Researcher: The target is the DUF7226 domain-containing protein from Pasteurellaceae.

Target sequence: MIINFNDFNELDSTDAPQADDLHKVYTVTSLIGEEPTLSHDDQLLASKMGIVDRQVRYYKAAARILGFLDSKDCLTRAGRDLLSSQGDFMDTIVTAFQYSNIGVCWCTYYQVSSVLDVPLEITEVIKFLNYAFGANLSDSTKKRRAKTLIKWVNEYSQHIRTR

Starting minibinder: MSRKERFEAAKKEAVELLEEFIEELLKHEHDAFEYDDRFDEIARKYPDEESQRVIWMIQYLMRKLVVKYNRTDDDDELRKAAEEVLEKARRIQ

This is the structural model for those sequences.
């Protein structure tokens, strides 16, 4: 049997990130690691992070996309490793992005080894999201998620240039 | 070397690299970036489309195993996933 890329695409809408700031993904993960009951208290998390409740949900979702939280918003092994690292936590975050479901699918679509090598024109990213999600995301949602993905790649690229 | 022989040689190299990666992954010692680079090296050796496709499919399976590793605390489930990935890789035509 010939294997094609559609057989490997296991994405659903929860794999597309809504949170732009990867440093805040670290922050939400760290707060939950220090006090696990915070994972169920969006108002208190929002207060501690200086953001609104809706944004907290976006950052928890991004932590799940990156594999630092499980479906119950508990720390995974990757989350514990993120928090125990002595170096720059951005090394761990950009690696988690590269090897997230969305990162792997994106690289596969463009036949590249790194998310740093995907085309970043908004129309190309939307083309990828049309492939990956079809009608499961609206056009306006695809545009917003494309912008977030572009910001994640740009933050990864900036991190590589400055380290 | 015939087209079929090139395909089988490319597949053999990629499967052996996946086996090596799995051994490191089960010890928690893997470096996925290093192995992505090594898959690229194999791809440069076999520039024909059919060989590129099989190398790339196997590389994709490695990457999905990395995704699973990051989300799984259970080494028995990880071993099962690695075995399934390897069997899939060996069956590519």
């Amino acid at each position: 049997m010939i294997i094609n890329f559609n057989d490997f695409n296991e994405l659903d809408s929860t794999d597309a990130p809504q949170a732009d700031d990867l440093h805040k993904v670290y922050t939400v993960t760290s707060l939950i690691g220090e006090e696990p009951t915070l994972s169920h208290d969006d108002q208190l998390l929002a207060s501690k992070m200086g953001i609104v409740d809706r944004q907290v949900r976006y950052y928890k979702a991004a932590a799940r996309i990156l594999g630092f939280l499980d479906s119950k918003d508990c720390l995974t092994r990757a989350g514990r490793d993120l928090l125990s690292s002595q170096g720059d936590f951005m090394d761990t975050i950009v690696t988690a992005f590269q090897y997230s479901n969305i990162g792997v699918c994106w690289c596969t679509y463009y036949q590249v080894s790194s998310v740093l090598d995907v085309p970043l024109e908004i129309t190309e990213v939307i083309k990828f999201l049309n492939y990956a999600f079809g009608a499961n995301l609206s056009d306006s949602t695809k545009k917003r998620r494309a912008k977030t993905l572009i910001k994640w790649v740009n933050e990864y690229s900036q991190h590589i240039r400055t380290r | 070397m015939s087209r079929k022989e090139r395909f089988e040689a490319a597949k053999k190299e990629a499967v052996e690299l996946l086996e090596e990666f799995i051994e490191e992954l089960l010890k928690h010692e893997h470096d996925a970036f290093e192995y992505d680079d090594r898959f690229d090296e194999i791809a440069r050796k076999y520039p024909d489309e059919e060989s590129q496709r099989v190398i790339w499919m196997i590389q994709y399976l490695m990457r999905k195993l990395v995704v699973k590793y990051n989300r799984t605390d259970d080494d028995d489930e990880l071993r099962k996933a690695a075995e399934e990935v390897l069997e899939k890789a060996r069956r590519i035509q």

Modeller: Every structure and every change in binding described here comes from computation, not from measurement.

Researcher: What does Y69N do? In the binder's third helix, Y69 lies against target R77 and hydrogen-bonds to it through the backbone.

Modeller: The variant is a poorer predicted binder than the starting design, which remains the incumbent. N69 only grazes R77, and new contacts from binder H28 and R71 don't compensate. An aromatic ring probably gives the arginine a broad surface that a small amide cannot.

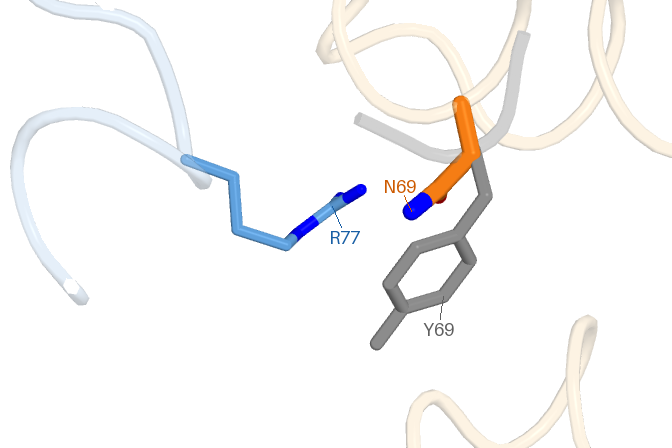
Close-up of Y69N beside target R77, with the old side chain gray, the new one orange and the target's residues blue. Each close-up shows one of several predicted models, with close polar atoms joined by dashes; the description keeps to bonds found in a majority of the models.

Researcher: How about M57E with Q93M? M57, in helix 3, rests against target I3, while Q93, at the binder's end, has no consistent contact.

Modeller: That pair is expected to be a weaker binder. E57 just brushes target I2, I3 and N4, and M93 stays out of the interface. A charge may be unwelcome beside those isoleucines, though the substitutions aren't tested separately.

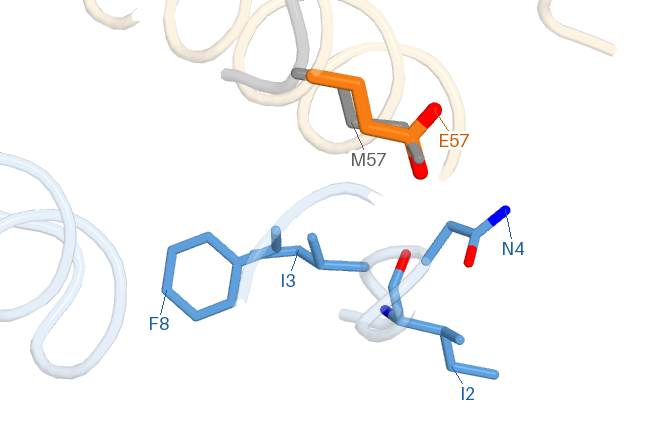
Close-up of M57E with target I2, I3, N4 and F8.

Researcher: Y60, also in helix 3, sits against target F8, V104 and T108. What happens with Y60F?

Modeller: It gives a poorer predicted binder. F60 touches the same residues, and binder R71 gains a salt bridge to target D15, so the contacts don't explain the decline. The hydroxyl is all that is removed, which suggests it contributes something.

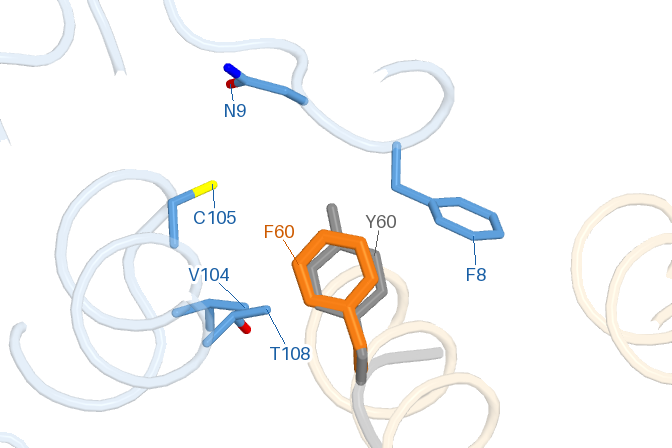
Close-up of Y60F with target F8, N9, V104, C105 and T108.

Researcher: And L61M? That neighbouring leucine touches target F8.

Modeller: Predicted binding is about the same, and the incumbent stays. M61 has no persistent contact, while binder R63 gains a hydrogen bond to the backbone of target V112. Either the leucine's contact is minor or that gain offsets its loss.

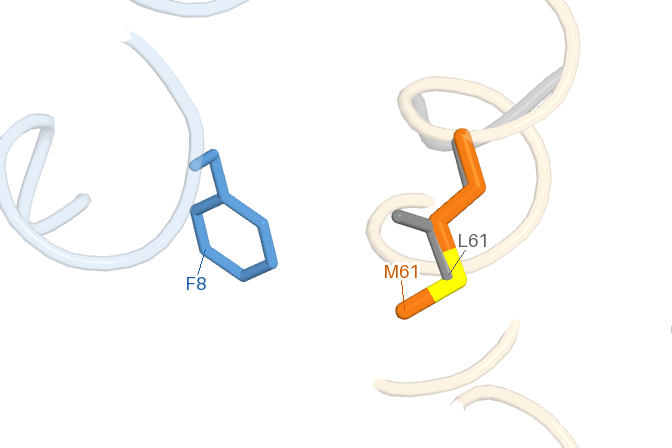
Close-up of L61M with target F8.

Researcher: Further along helix 3, K64 hydrogen-bonds to target N101 and lies against V104. How does K64A fare?

Modeller: This one is expected to be a much weaker binder. The complex can't be modelled reliably, so I have no new contacts to describe. Alanine presumably reaches neither partner, giving up both the polar tip and the long nonpolar stem of lysine.

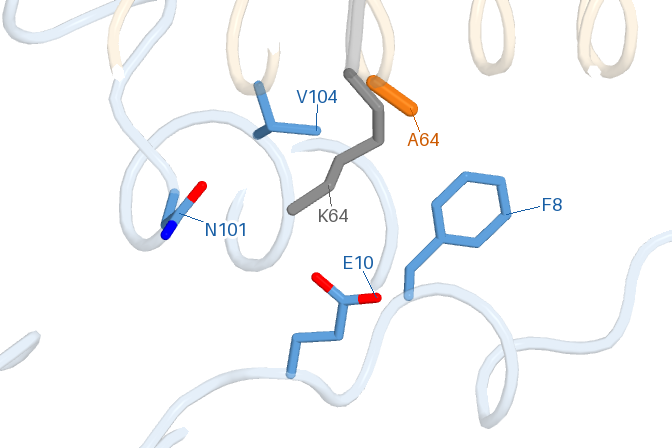
Close-up of K64A with target F8, E10, N101 and V104.

Researcher: Take F33V together with Y60F. In helix 2, F33 touches target T95, Q98 and Y99, with a backbone hydrogen bond to Y99. Y60 meets target F8, V104 and T108.

Modeller: The combination is a poorer predicted binder. V33 retains only its packing with Y99, while F60 keeps the tyrosine's partners. Valine covers less of the target, but Y60F is unfavorable alone, so the share due to F33V is unclear.

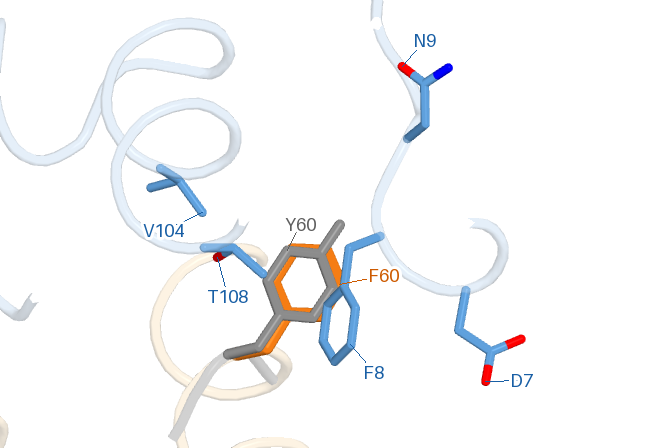
Close-up of Y60F with target D7, F8, N9, V104 and T108.

Researcher: What about Y60I, replacing the ring that spans target F8, V104 and T108?

Modeller: Expect a weaker binder. I60 reaches only F8. Binder K64 trades its hydrogen bond to target N101 for one to the F8 backbone, and binder R71 loses its bond to the backbone of target I65. Isoleucine seems too short to span the patch, and like phenylalanine it lacks the hydroxyl.

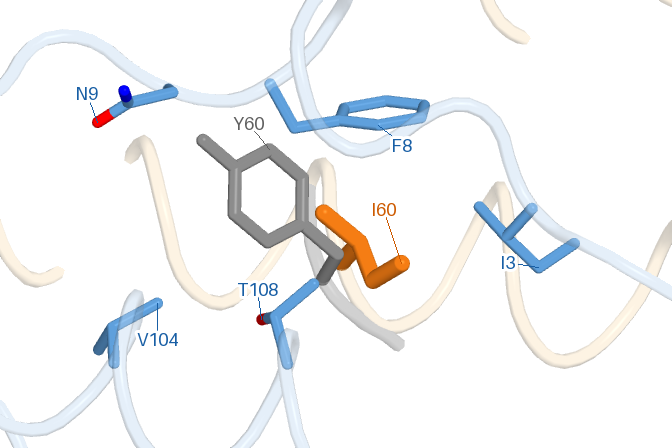
Close-up of Y60I with target I3, F8, N9, V104 and T108.

Researcher: Next is D36V with W56S. D36, in helix 2, hydrogen-bonds to target Y99, and W56, in helix 3, leans on target Q111.

Modeller: Together they make a far poorer predicted binder. V36 scarcely reaches target Y99 and S113, and S56 has no lasting contact. Binder A32, F33 and R63 also lose contacts with target Q98 or Y99. Removing both a hydrogen-bond acceptor and a large ring probably loosens the fit, but I can't divide the blame.

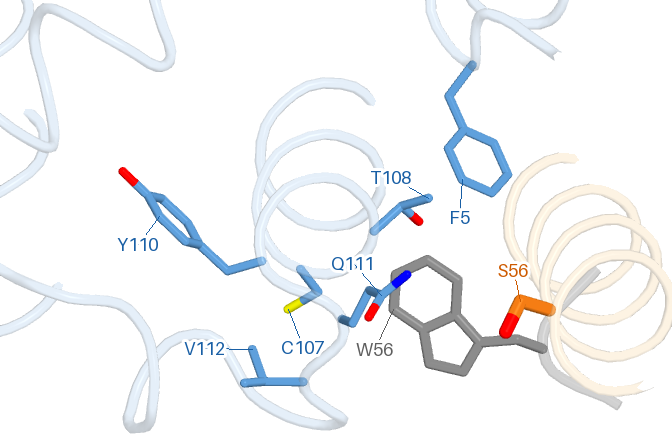
Close-up of W56S with target F5, C107, T108, Y110, Q111 and V112.

Researcher: Back to the methionine against target I3: what does M57A do?

Modeller: It is an equally good predicted binder, more or less, so the incumbent holds. A57 still touches I3. Bulk appears unnecessary here, which fits the idea that the trouble with glutamate is its charge.

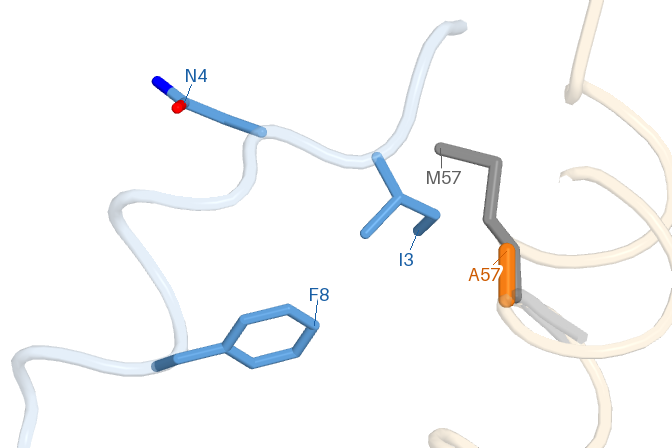
Close-up of M57A with target I3, N4 and F8.

Researcher: And F39H? F39 is in helix 2 and makes no regular contact with the target.

Modeller: The variant is expected to be a stronger binder and becomes the incumbent. H39 has no regular contact either, and binder D73 loses a hydrogen bond to the backbone of target R77. The contacts don't account for the gain; an indirect effect on the binder's helices is only a guess.

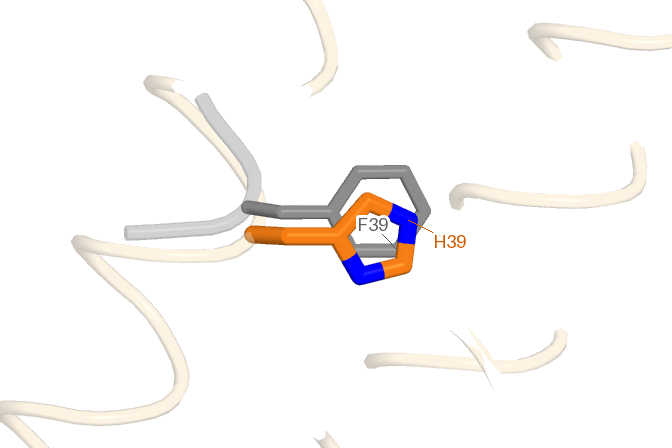
Close-up of F39H, with no target residue near enough to be drawn.

Researcher: On that background, what about D36E with K64M? D36 hydrogen-bonds to target Y99, and K64 to target N101.

Modeller: This is a better predicted binder, and both substitutions join F39H in the new incumbent. E36 keeps the bond to Y99, while M64 gives up N101 and nestles against target V104. Binder R71 gains a hydrogen bond to the Y99 backbone, although A32 loses its backbone bond to Y99 and M57 its contact with target F5. Neither substitution can be credited alone. Still, set beside K64A, this suggests that position 64 needs length and nonpolar surface more than charge.

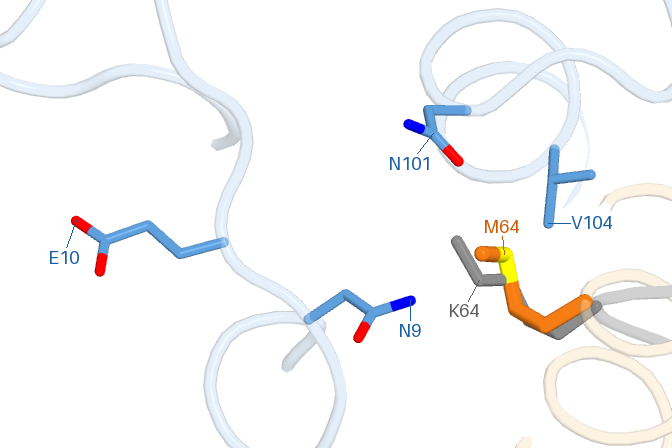
Close-up of K64M with target N9, E10, N101 and V104.

Researcher: Consider R6E with R63K. R6, in helix 1, has no stable target contact. R63, in helix 3, lies against target Y99 and V104 and hydrogen-bonds to T108 and the V112 backbone.

Modeller: Compared with the new incumbent, it is expected to be a weaker binder. E6 stays clear of the target. K63 keeps the packing but makes neither hydrogen bond. Lysine's single amine probably cannot bridge partners as arginine's broad guanidinium does, though R6E could also contribute.

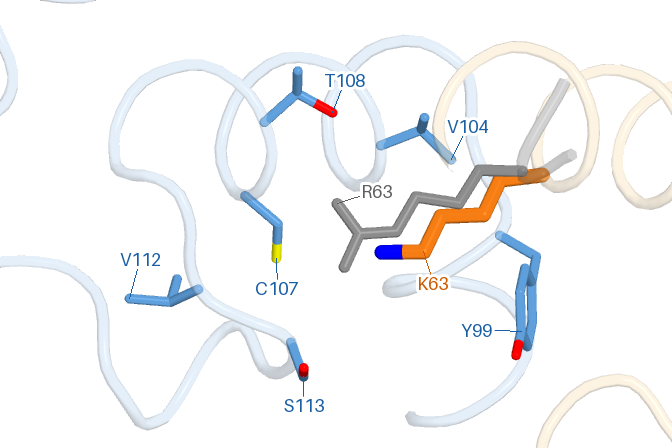
Close-up of R63K with target Y99, V104, C107, T108, V112 and S113.

Researcher: Suppose R63K comes with R3A instead. Binder R3 is also in helix 1, without a steady partner on the target.

Modeller: The result is a poorer predicted binder. A3 finds no partner, and K63 again lacks the bonds to target T108 and V112, while binder Y60 gains one to the backbone of target F8. The shared substitution, R63K, is the likelier cause.

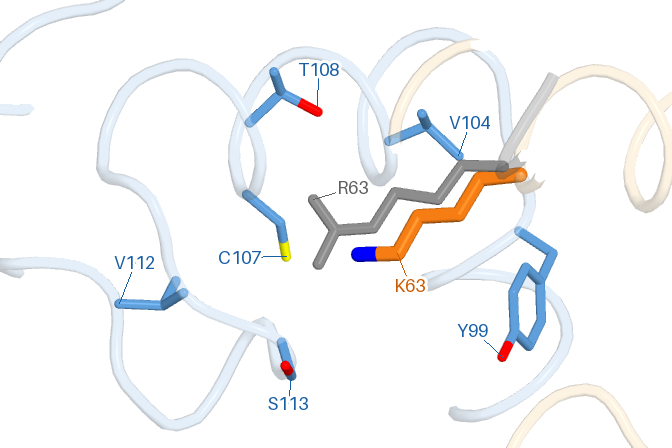
Close-up of R63K with target Y99, V104, C107, T108, V112 and S113.

Researcher: What of R71K? At the end of helix 3, R71 hydrogen-bonds to the backbones of target I65 and Y99 and touches G67.

Modeller: That variant is expected to be a weaker binder. K71 keeps only the G67 contact, and binder E49 comes away from target M1. Lysine preserves the charge, so arginine's reach and ability to bond with separate backbone carbonyls probably matter.

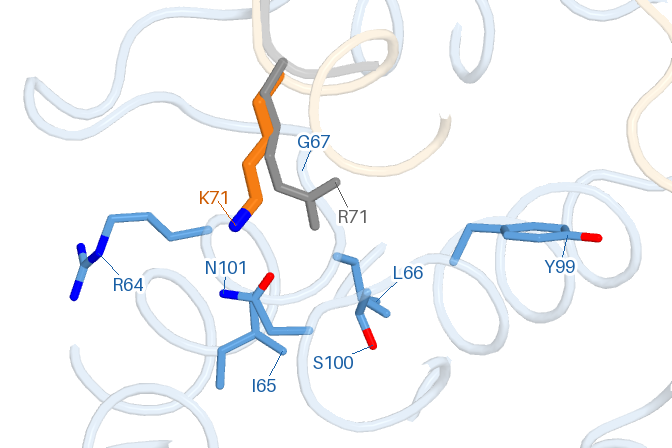
Close-up of R71K with target R64, I65, L66, G67, Y99, S100 and N101.

Researcher: How does A32L do alongside R63K? A32, in helix 2, touches target Y99, the same ring that R63 lies against.

Modeller: They yield a poorer predicted binder. L32 still touches Y99, but binder F33 loses target T95 and Y99. K63 bonds to the backbone of target S113 in place of T108 and V112. Leucine may crowd its neighbour, although R63K could explain the outcome by itself.

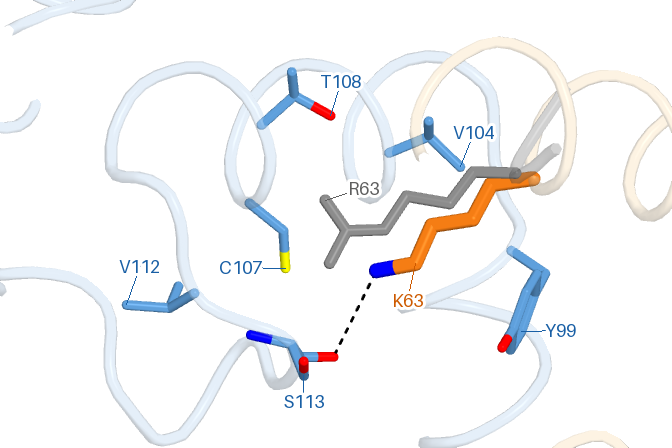
Close-up of R63K with target Y99, V104, C107, T108, V112 and S113.

Researcher: And R63T with R71W? R63 bonds to target T108 and V112, and R71 to target I65 and Y99.

Modeller: A much weaker binder is expected. No trustworthy arrangement of the complex emerges, so the new contacts are unknown. Threonine is short, and tryptophan is bulky and a limited hydrogen-bond donor, so both networks plausibly go, though their effects can't be separated.

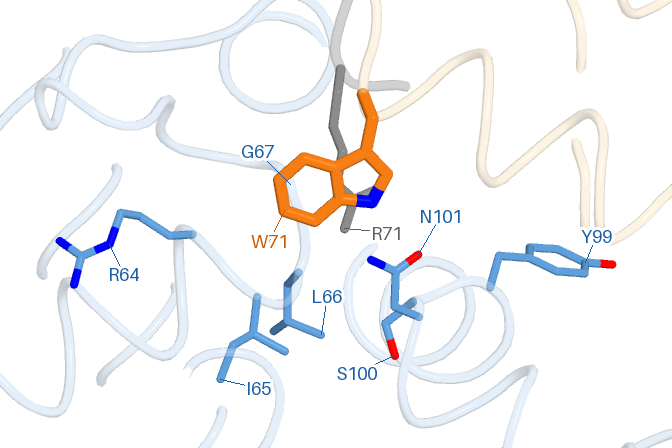
Close-up of R71W with target R64, I65, L66, G67, Y99, S100 and N101.

Researcher: What does R63K do alone, replacing the arginine that bonds to target T108 and V112?

Modeller: It is a poorer predicted binder than the incumbent. K63 stays against target Y99 and V104 and bonds to the S113 backbone, but loses the arginine's hydrogen bonds. Binder Y60 gains a bond to the backbone of target F8 and loses touch with F5. R63K is thus unfavorable by itself, probably because of those lost bonds, and the earlier pairings say little about R6E, R3A or A32L.

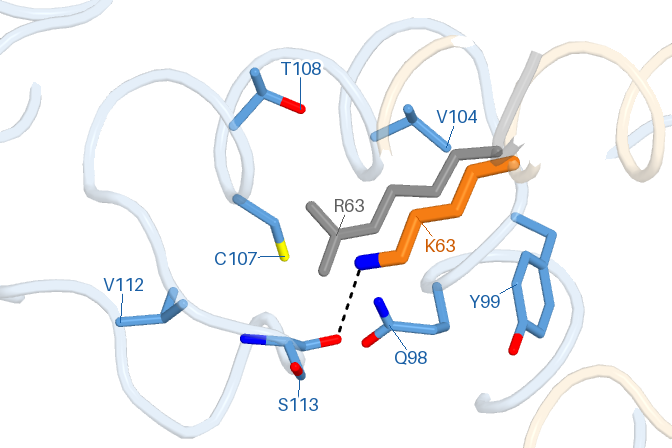
Close-up of R63K with target Q98, Y99, V104, C107, T108, V112 and S113.

Researcher: Which design is best overall?

Modeller: The one carrying D36E, F39H and K64M, a far better predicted binder than the start, with a confidently modelled interface.

Final sequence: MSRKERFEAAKKEAVELLEEFIEELLKHEHDAFEYEDRHDEIARKYPDEESQRVIWMIQYLMRMLVVKYNRTDDDDELRKAAEEVLEKARRIQ

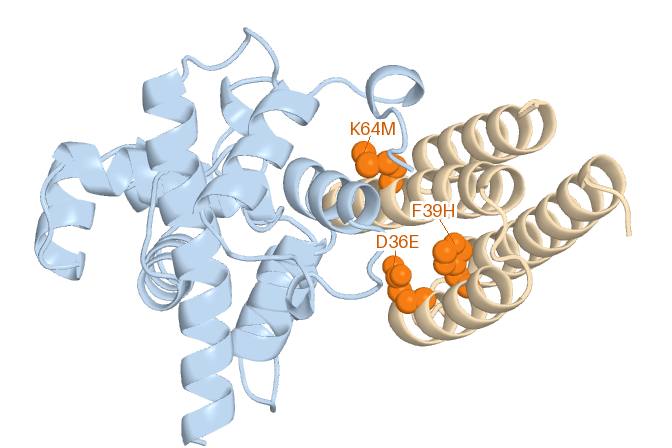
The whole final complex, with the target pale blue, the binder pale orange and the side chains that differ from the start as orange spheres.

Researcher: So what does this target want from a binder?

Modeller: The predictions favor an interface carried mainly by helix 3. They favor tyrosine at binder position 60, covering target F5, F8, V104 and T108 and hydrogen-bonding to N9 in the final model. They favor arginines at 63 and 71, which bond to the target's backbone, a long side chain such as methionine at 64 against target V104, and tyrosine at 69 against target R77.

From helix 2, the best design surrounds target Y99 with A32, F33 and an acid at 36, while its W56 covers target Q111, although the evidence for these comes from paired substitutions. Histidine is favored at 39 for reasons the contacts don't reveal, and there is leeway for alanine at 57 or methionine at 61.

The predictions argue against lysine in place of either interface arginine, against trimming the side chains at 60, 64 or 69, even by just the hydroxyl at 60, and, more tentatively, against a negative charge at 57.